Side-chain swaps in an antibody Fv modeled against Rpo11

The target was Rpo11, a subunit of DNA-directed RNA polymerase. The site comprised several strands, adjacent helical surface and neighboring loops, and it combined a nonpolar patch with many charged side chains. Every statement about binding here rests on computed structures and outcomes, not on experiments.

Target sequence: MEMDILKDSKEEIEVEMESLTLVEILRVYLNKDSAVTFAAWKREHPTKKPILAVKTKGKSAKKALSDAVDAITKDLNKIEDDFKKLK

Starting Fv: VH: EVQLVQSGAEVKKPGESLKISCKGSGYISPNDFDAWVRQMPGKGLEWMGMINIVESDTRYSPSFQGQVTISADKSITTAYLQWSSLKASDTAMYYCAREQHDGSTLSIYWGQGTLVTVSS VL: DIVMTQTPLSSPVTLGQPASISCRSSQSDAEWQFDIVVSWLQQRPGQPPRLLIYKTSNRFSGVPDRFSGSGAGTDFTLKISRVEAEDVGVYYCMQIQPDSDTFGGGTKVEIK

Backbone model:
Amino acid sequence: MEMDILKDSKEEIEVEMESLTLVEILRVYLNKDSAVTFAAWKREHPTKKPILAVKTKGKSAKKALSDAVDAITKDLNKIEDDFKKLK
Amino acid sequence: EVQLVQSGAEVKKPGESLKISCKGSGYISPNDFDAWVRQMPGKGLEWMGMINIVESDTRYSPSFQGQVTISADKSITTAYLQWSSLKASDTAMYYCAREQHDGSTLSIYWGQGTLVTVSS
Amino acid sequence: DIVMTQTPLSSPVTLGQPASISCRSSQSDAEWQFDIVVSWLQQRPGQPPRLLIYKTSNRFSGVPDRFSGSGAGTDFTLKISRVEAEDVGVYYCMQIQPDSDTFGGGTKVEIK
């Protein structure tokens, strides 16, 4: 998976990513974080890579992304555990 | 729980300087912001600016940029709002508020307010 | 700059009846997929404001469950399911940004 950083500052990051699915999942989880003031994506054309934008207040944008990834991973682990209980 | 205690009411004349304070209780995080909010008599809330006390990072509303100075003394966890030359139009209630961002939770704690009266 | 527009300006309500307050954010961008969130404050007569609702629908600690928030896009609503005498005051919506916060103009709730 490839990622191109377009903006990188303490409270703002923009990144171009390969997967629209991952970008939308990240956007949803980022918006759960109270320190995230803006989490959005855009794609100028269906053949272009999506761009994720994150703005924060009260933590760094990188920390917010890291926290979102951790939350996604935690939920995926929980789904996997629940799946193992099926007969 | 955070308690914010503001300095007492002030009666001033136009042209005088003034510095009011907001002292917070408890631990202060490098992620916390202390805001100043003006409320003119019978009017709504106006955001003036904020400071991150730990990092001394100050931000102003465009409407208040250059009109006031926001500062802090980290050693006593106190934020300040300061005028170099008061105007009668500065007559208002001034609140401090602390924004704390902790995971999915936002907390905002408010001081009791400082009434500033500026008249000839 | 963001403008938060509240309606109505005043909401006289009979005790025990519901109240509904609307807020609209001027923030929009046709090319971005994003969600706007707002907070709601209550200011009782002669008191400082207090936080009721954050991130559109989450009640802050100690806030009674008769208060609820909802919204999507640019339109947001605060509801009081059954107004009590202690609910008299002015209600503000608020949008937090990295460089500034923006308040709505306020809605006065009063008992008729």

Binder residues carry the prefix H: for the heavy chain or L: for the light chain, and target residues have no prefix. Numbering is sequential along each chain. Each step was made from, and compared with, the best design so far, called the incumbent.

In step 1, the modeled swap was L:W32L, and it appeared to impair binding. The tryptophan, in CDR-L1, had rested against F38, A40, W41, K42 and A53, whereas the leucine variant could not be placed reliably on the target. Leucine was probably too small to cover this patch as the broad indole ring had.

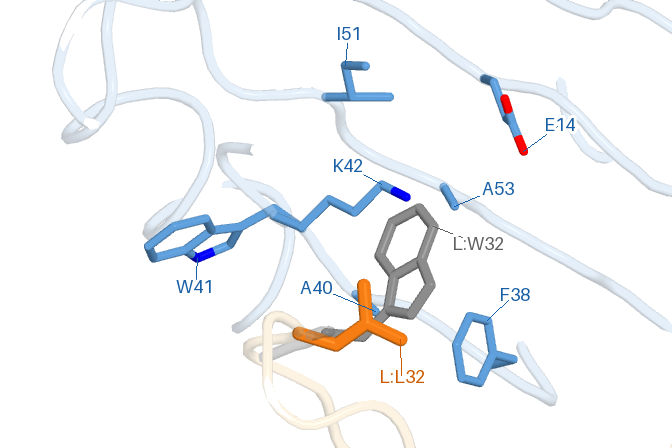
L:W32L beside F38, A40, W41, K42 and A53, with the old side chain gray, the new one orange and target residues blue. In every panel, a dashed line is a polar contact in that particular model; the description keeps to bonds found in a majority of the models.

Step 2 indicated that with H:F33Y, binding would probably be about the same. Both rings lay against K57 from CDR-H1, and tyrosine added a hydrogen bond to E11. However, H:D57 now sat near the similarly charged E11, which may have offset that bond. The swap was not kept.

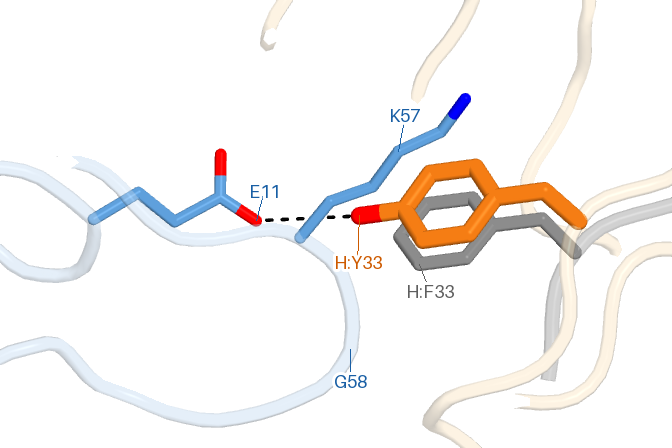
H:F33Y with target residues E11, K57 and G58.

With H:E99D in step 3, predicted binding went down. The CDR-H3 glutamate had formed a salt bridge with K57, and the variant had no dependable bound structure. Aspartate keeps the charge but is one methylene shorter, suggesting that reach mattered here.

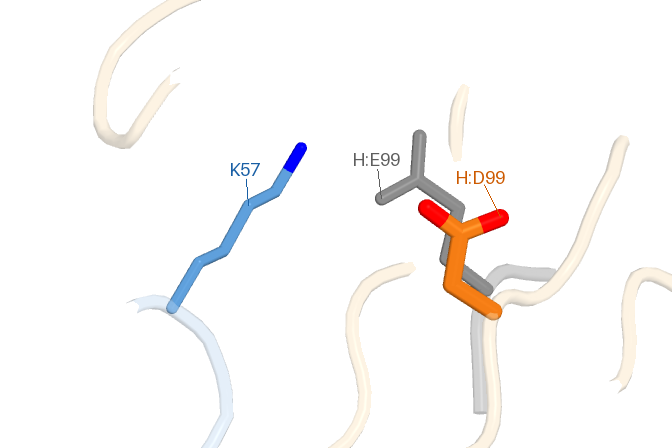
H:E99D with target residue K57.

For L:D35N in step 4, the computation gave weaker binding. This CDR-L1 aspartate had been paired with the helical R27, and the placement of the variant was uncertain. Asparagine is similar in size but neutral, so loss of the salt bridge was the likely cause.

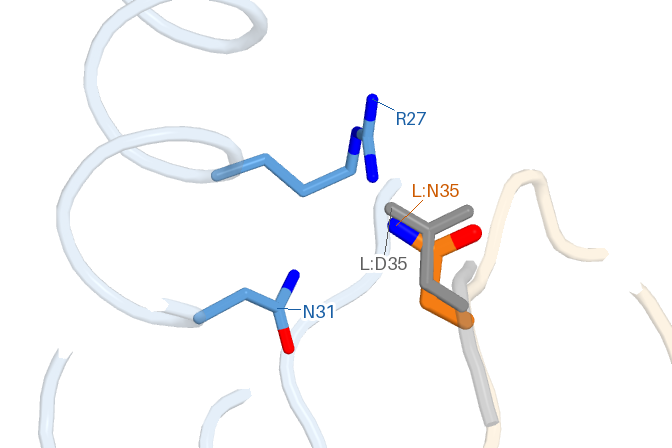
L:D35N with target residues R27 and N31.

Step 5 modeled H:E99Y, L:W32V and L:P98L together, and they appeared to impair binding severely. The swaps removed an acid paired with K57, the indole on the nonpolar patch and a CDR-L3 proline that touched T37. No trustworthy complex emerged. The loss was consistent with steps 1 and 3 but could not be apportioned among the swaps.

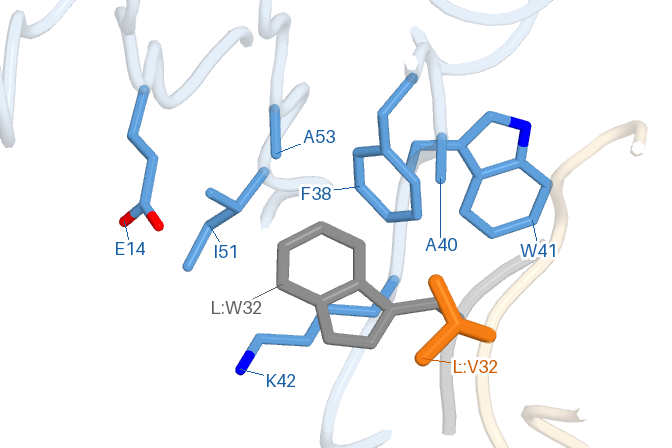
L:W32V with target residues F38, A40, W41, K42 and A53.

If L:K55Y were made, step 6 suggested, binding would probably be compromised. The CDR-L2 lysine had donated hydrogen bonds to the backbone of N31 and D33 while lying along K32, D33 and S34. The variant's contacts could not be established, but a rigid, neutral ring is plausibly a poor substitute for a flexible amine among backbone carbonyls.

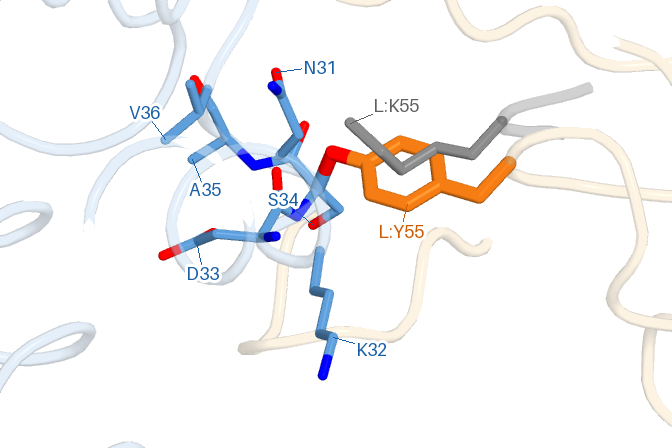
L:K55Y with the target segment from N31 to V36.

With H:F33W, H:E55K and H:H101F in step 7, predicted binding stayed roughly level. H:W33 still leaned on K57, while H:K55, in CDR-H2, replaced a salt bridge to K10 with a nearby like charge. In CDR-H3, H:F101 lost the histidine's hydrogen bond to the S34 backbone but extended its packing from S34 and A35 to K57 and G58. The starting design remained the incumbent.

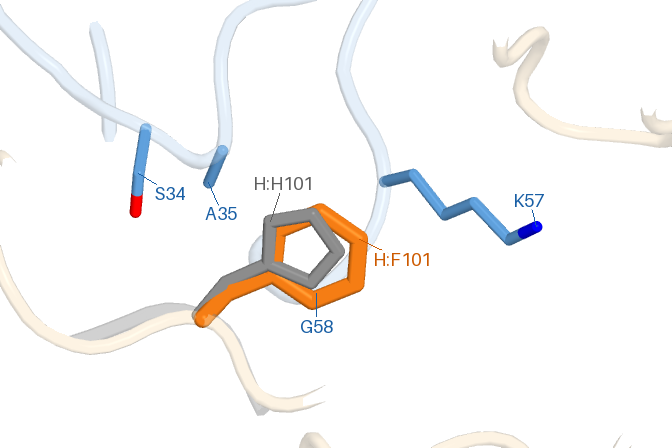
H:H101F with target residues S34, A35, K57 and G58.

For H:E55K alone, step 8 computed tighter binding. The lysine again faced K10, but this time it hydrogen-bonded to the G58 backbone, and H:F33 also came to rest on G58. These gains may have outweighed the lost salt bridge and the lost packing of L:E31 on K42 and L:K55 on D33. The variant became the incumbent.

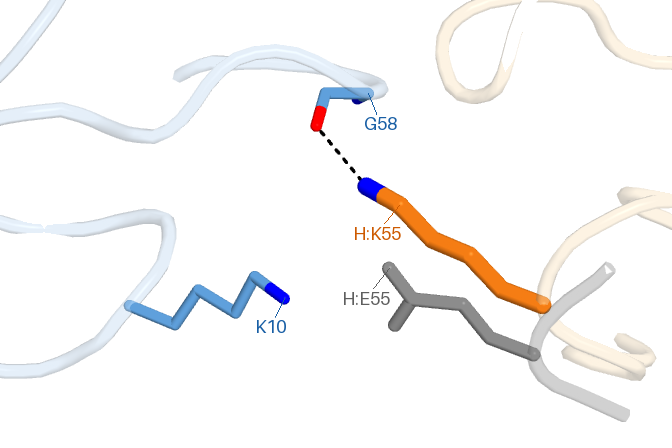
H:E55K with target residues K10 and G58.

The swap modeled in step 9 was H:S104Y, which appeared to enhance binding. The CDR-H3 serine had only grazed K32, D33 and S34, whereas tyrosine settled against K32 and D33. The larger side chain probably filled unused space at the end of the helix, and it was carried forward.

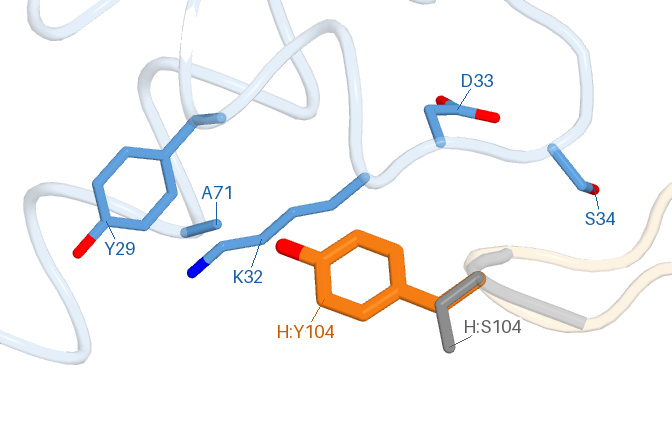
H:S104Y with target residues Y29, K32, D33, S34 and A71.

According to step 10, making H:F33W, H:H101F and L:F34Y would probably leave binding much as it was. L:Y34 preserved the CDR-L1 packing on F38 and A40, H:F101 reached K57 and G58, and L:P98 gained contact with E11 and T56. Against this, hydrogen bonds to S34, K57 and G58 were lost, L:W32 left F38, and L:D99 approached the acidic E11. Gains and losses may have canceled, and the incumbent was unchanged.

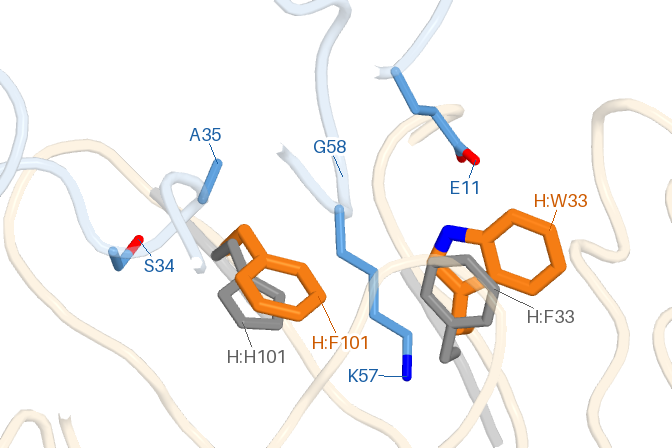
H:H101F and H:F33W with target residues E11, S34, A35, K57 and G58.

With L:V37L in step 11, predicted binding went up. The CDR-L1 valine had made no consistent contact with the target, while leucine touched N31. Its extra length presumably closed a small gap to the helix. The swap joined H:E55K and H:S104Y in the incumbent.

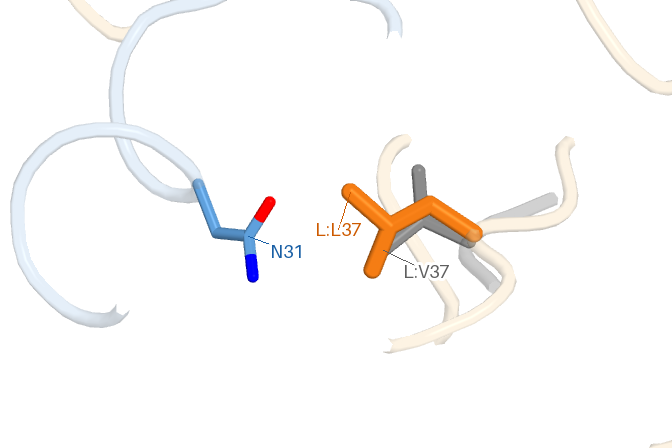
L:V37L with target residue N31.

The computed result for H:Y104F in step 12 was weaker binding. Phenylalanine stayed on K32 but no longer met D33. Because the two residues differ only by a hydroxyl, that group seemed to contribute reach or polarity on this charged surface. Tyrosine was retained.

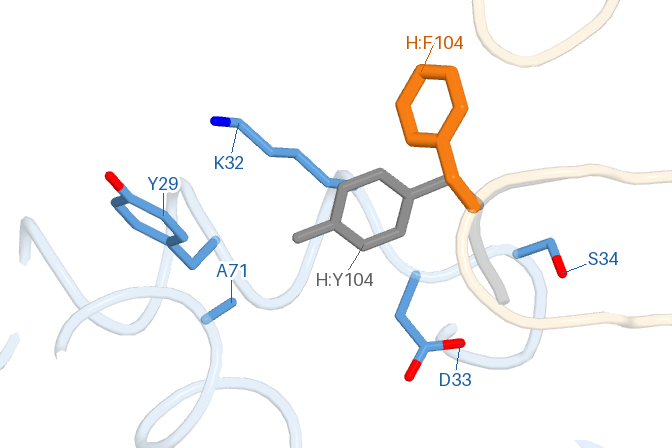
H:Y104F with target residues Y29, K32, D33, S34 and A71.

Step 13 modeled H:H101F by itself, and it appeared to leave binding essentially unaffected. Phenylalanine again exchanged the hydrogen bond to S34 for packing on K57 and G58. Meanwhile, H:F33 and H:K55 lost their contacts with G58, and L:D99 drew near E11. The exchange looked roughly even, and histidine stayed.

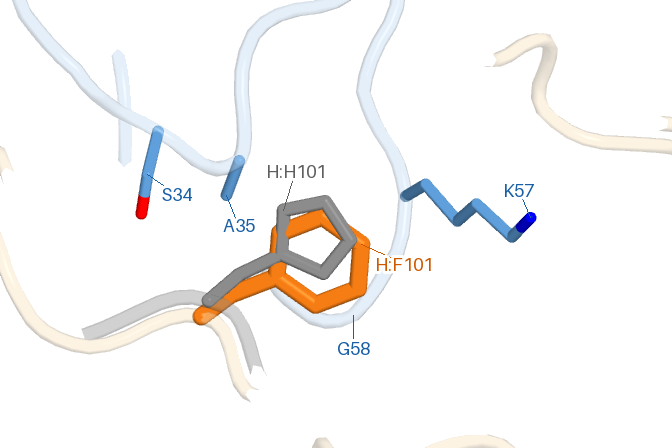
H:H101F with target residues S34, A35, K57 and G58.

If H:G103E were introduced, as in step 14, binding would probably suffer. Both residues made the same hydrogen bonds to S34 through the CDR-H3 backbone, so the contacts did not explain the result. Glycine, which was kept, may have allowed a loop shape less accessible to glutamate.

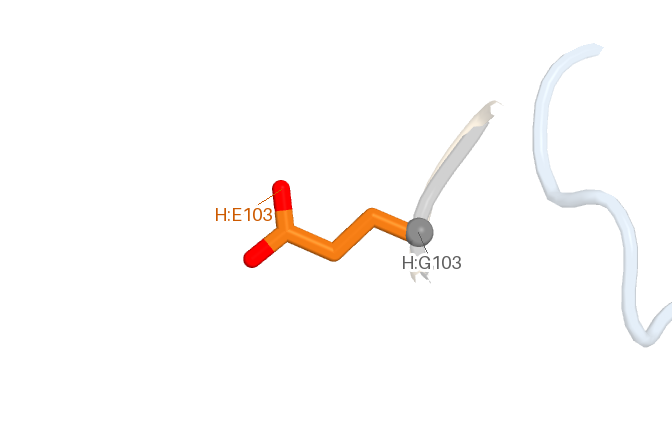
H:G103E, with no target residue near enough to be drawn.

With H:N31H in step 15, predicted binding held about steady. In the incumbent, this CDR-H1 asparagine only brushed K57, G58 and K59. Histidine hydrogen-bonded to the G58 backbone and lay against G58 and K59, but the added contacts brought no evident benefit, and it was not adopted.

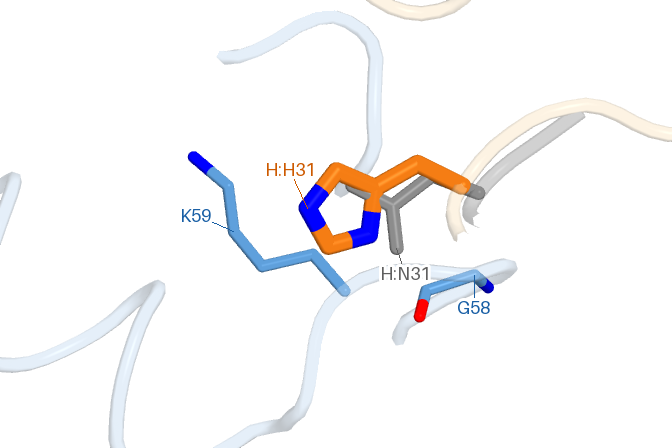
H:N31H with target residues G58 and K59.

For L:Q33R in step 16, computed binding was largely unaltered. Arginine kept this CDR-L1 position's packing on W41 and its main-chain hydrogen bond to the W41 backbone, while bringing a positive charge near R27. A main-chain bond needs no particular side chain, which may explain the tolerance. The incumbent stood.

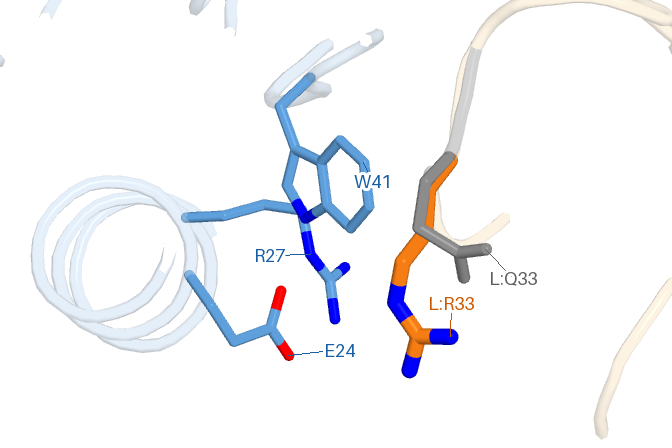
L:Q33R with target residues E24, R27 and W41.

Step 17 modeled H:K55N, L:Q33Y and L:P98K, which together appeared to enhance binding. H:N55 made no lasting target contact, giving up both the bond to G58 and the like charge near K10. L:Y33 kept the W41 contacts and added packing on R27. L:K98 traded proline's packing on T37 for contact with E11 and a backbone hydrogen bond to T37, possibly helped by the amide hydrogen that proline lacks. Elsewhere, H:F33 left G58 and L:Q97 lost a hydrogen bond to K57. All three swaps were kept, although none could be credited individually.

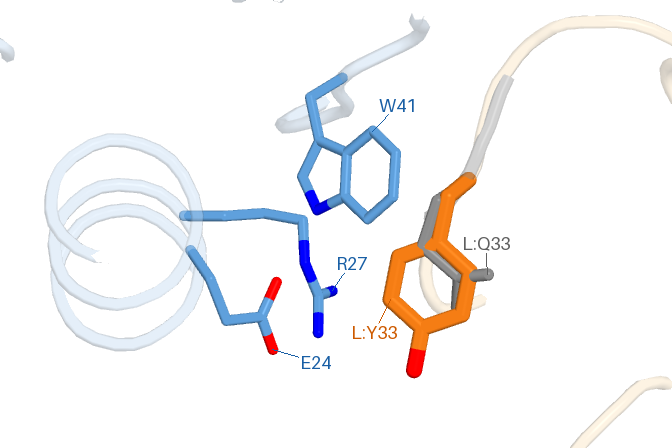
L:Q33Y with target residues E24, R27 and W41.

This last incumbent was the best design overall and was predicted to bind far better than the start. Its net swaps were H:E55N, H:S104Y, L:Q33Y, L:V37L and L:P98K.

Final Fv: VH: EVQLVQSGAEVKKPGESLKISCKGSGYISPNDFDAWVRQMPGKGLEWMGMINIVNSDTRYSPSFQGQVTISADKSITTAYLQWSSLKASDTAMYYCAREQHDGYTLSIYWGQGTLVTVSS VL: DIVMTQTPLSSPVTLGQPASISCRSSQSDAEWYFDILVSWLQQRPGQPPRLLIYKTSNRFSGVPDRFSGSGAGTDFTLKISRVEAEDVGVYYCMQIQKDSDTFGGGTKVEIK

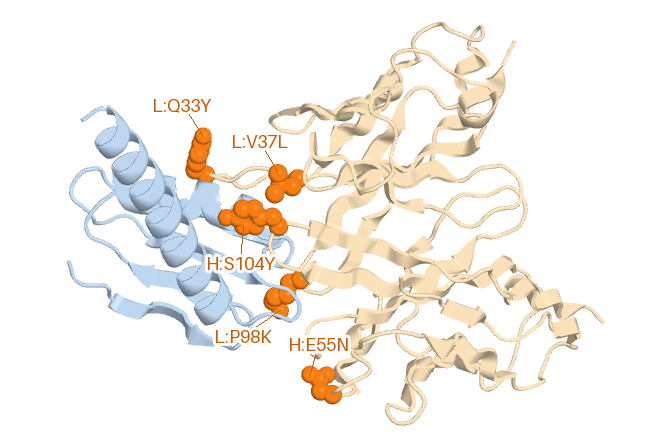
The whole final complex, with the target pale blue, the binder pale orange and side chains that differ from the start as orange spheres.

The predictions favored a binder with a large aromatic at L:32 over the patch around F38, A40 and W41, and with acids facing the target's bases: aspartate at L:35 for R27 and glutamate at H:99 for K57. H:F33, H:M50, L:I96 and L:D101 also surrounded K57 in the model. Along N31 to S34, the preferred residues were lysine at L:55 for backbone hydrogen bonds, leucine at L:37 and tyrosine at H:104 for packing, and glycine at H:103. Lysine was preferred to glutamate at H:55, while asparagine there was supported only in combination with L:Y33 and L:K98.

The swaps tried at H:31, H:33 and H:101 offered no clear predicted gain, even when they added contacts. The predictions argued against shrinking L:W32, shortening H:E99, neutralizing L:D35, replacing L:K55 with tyrosine, placing glutamate at H:103 or removing the hydroxyl of H:Y104.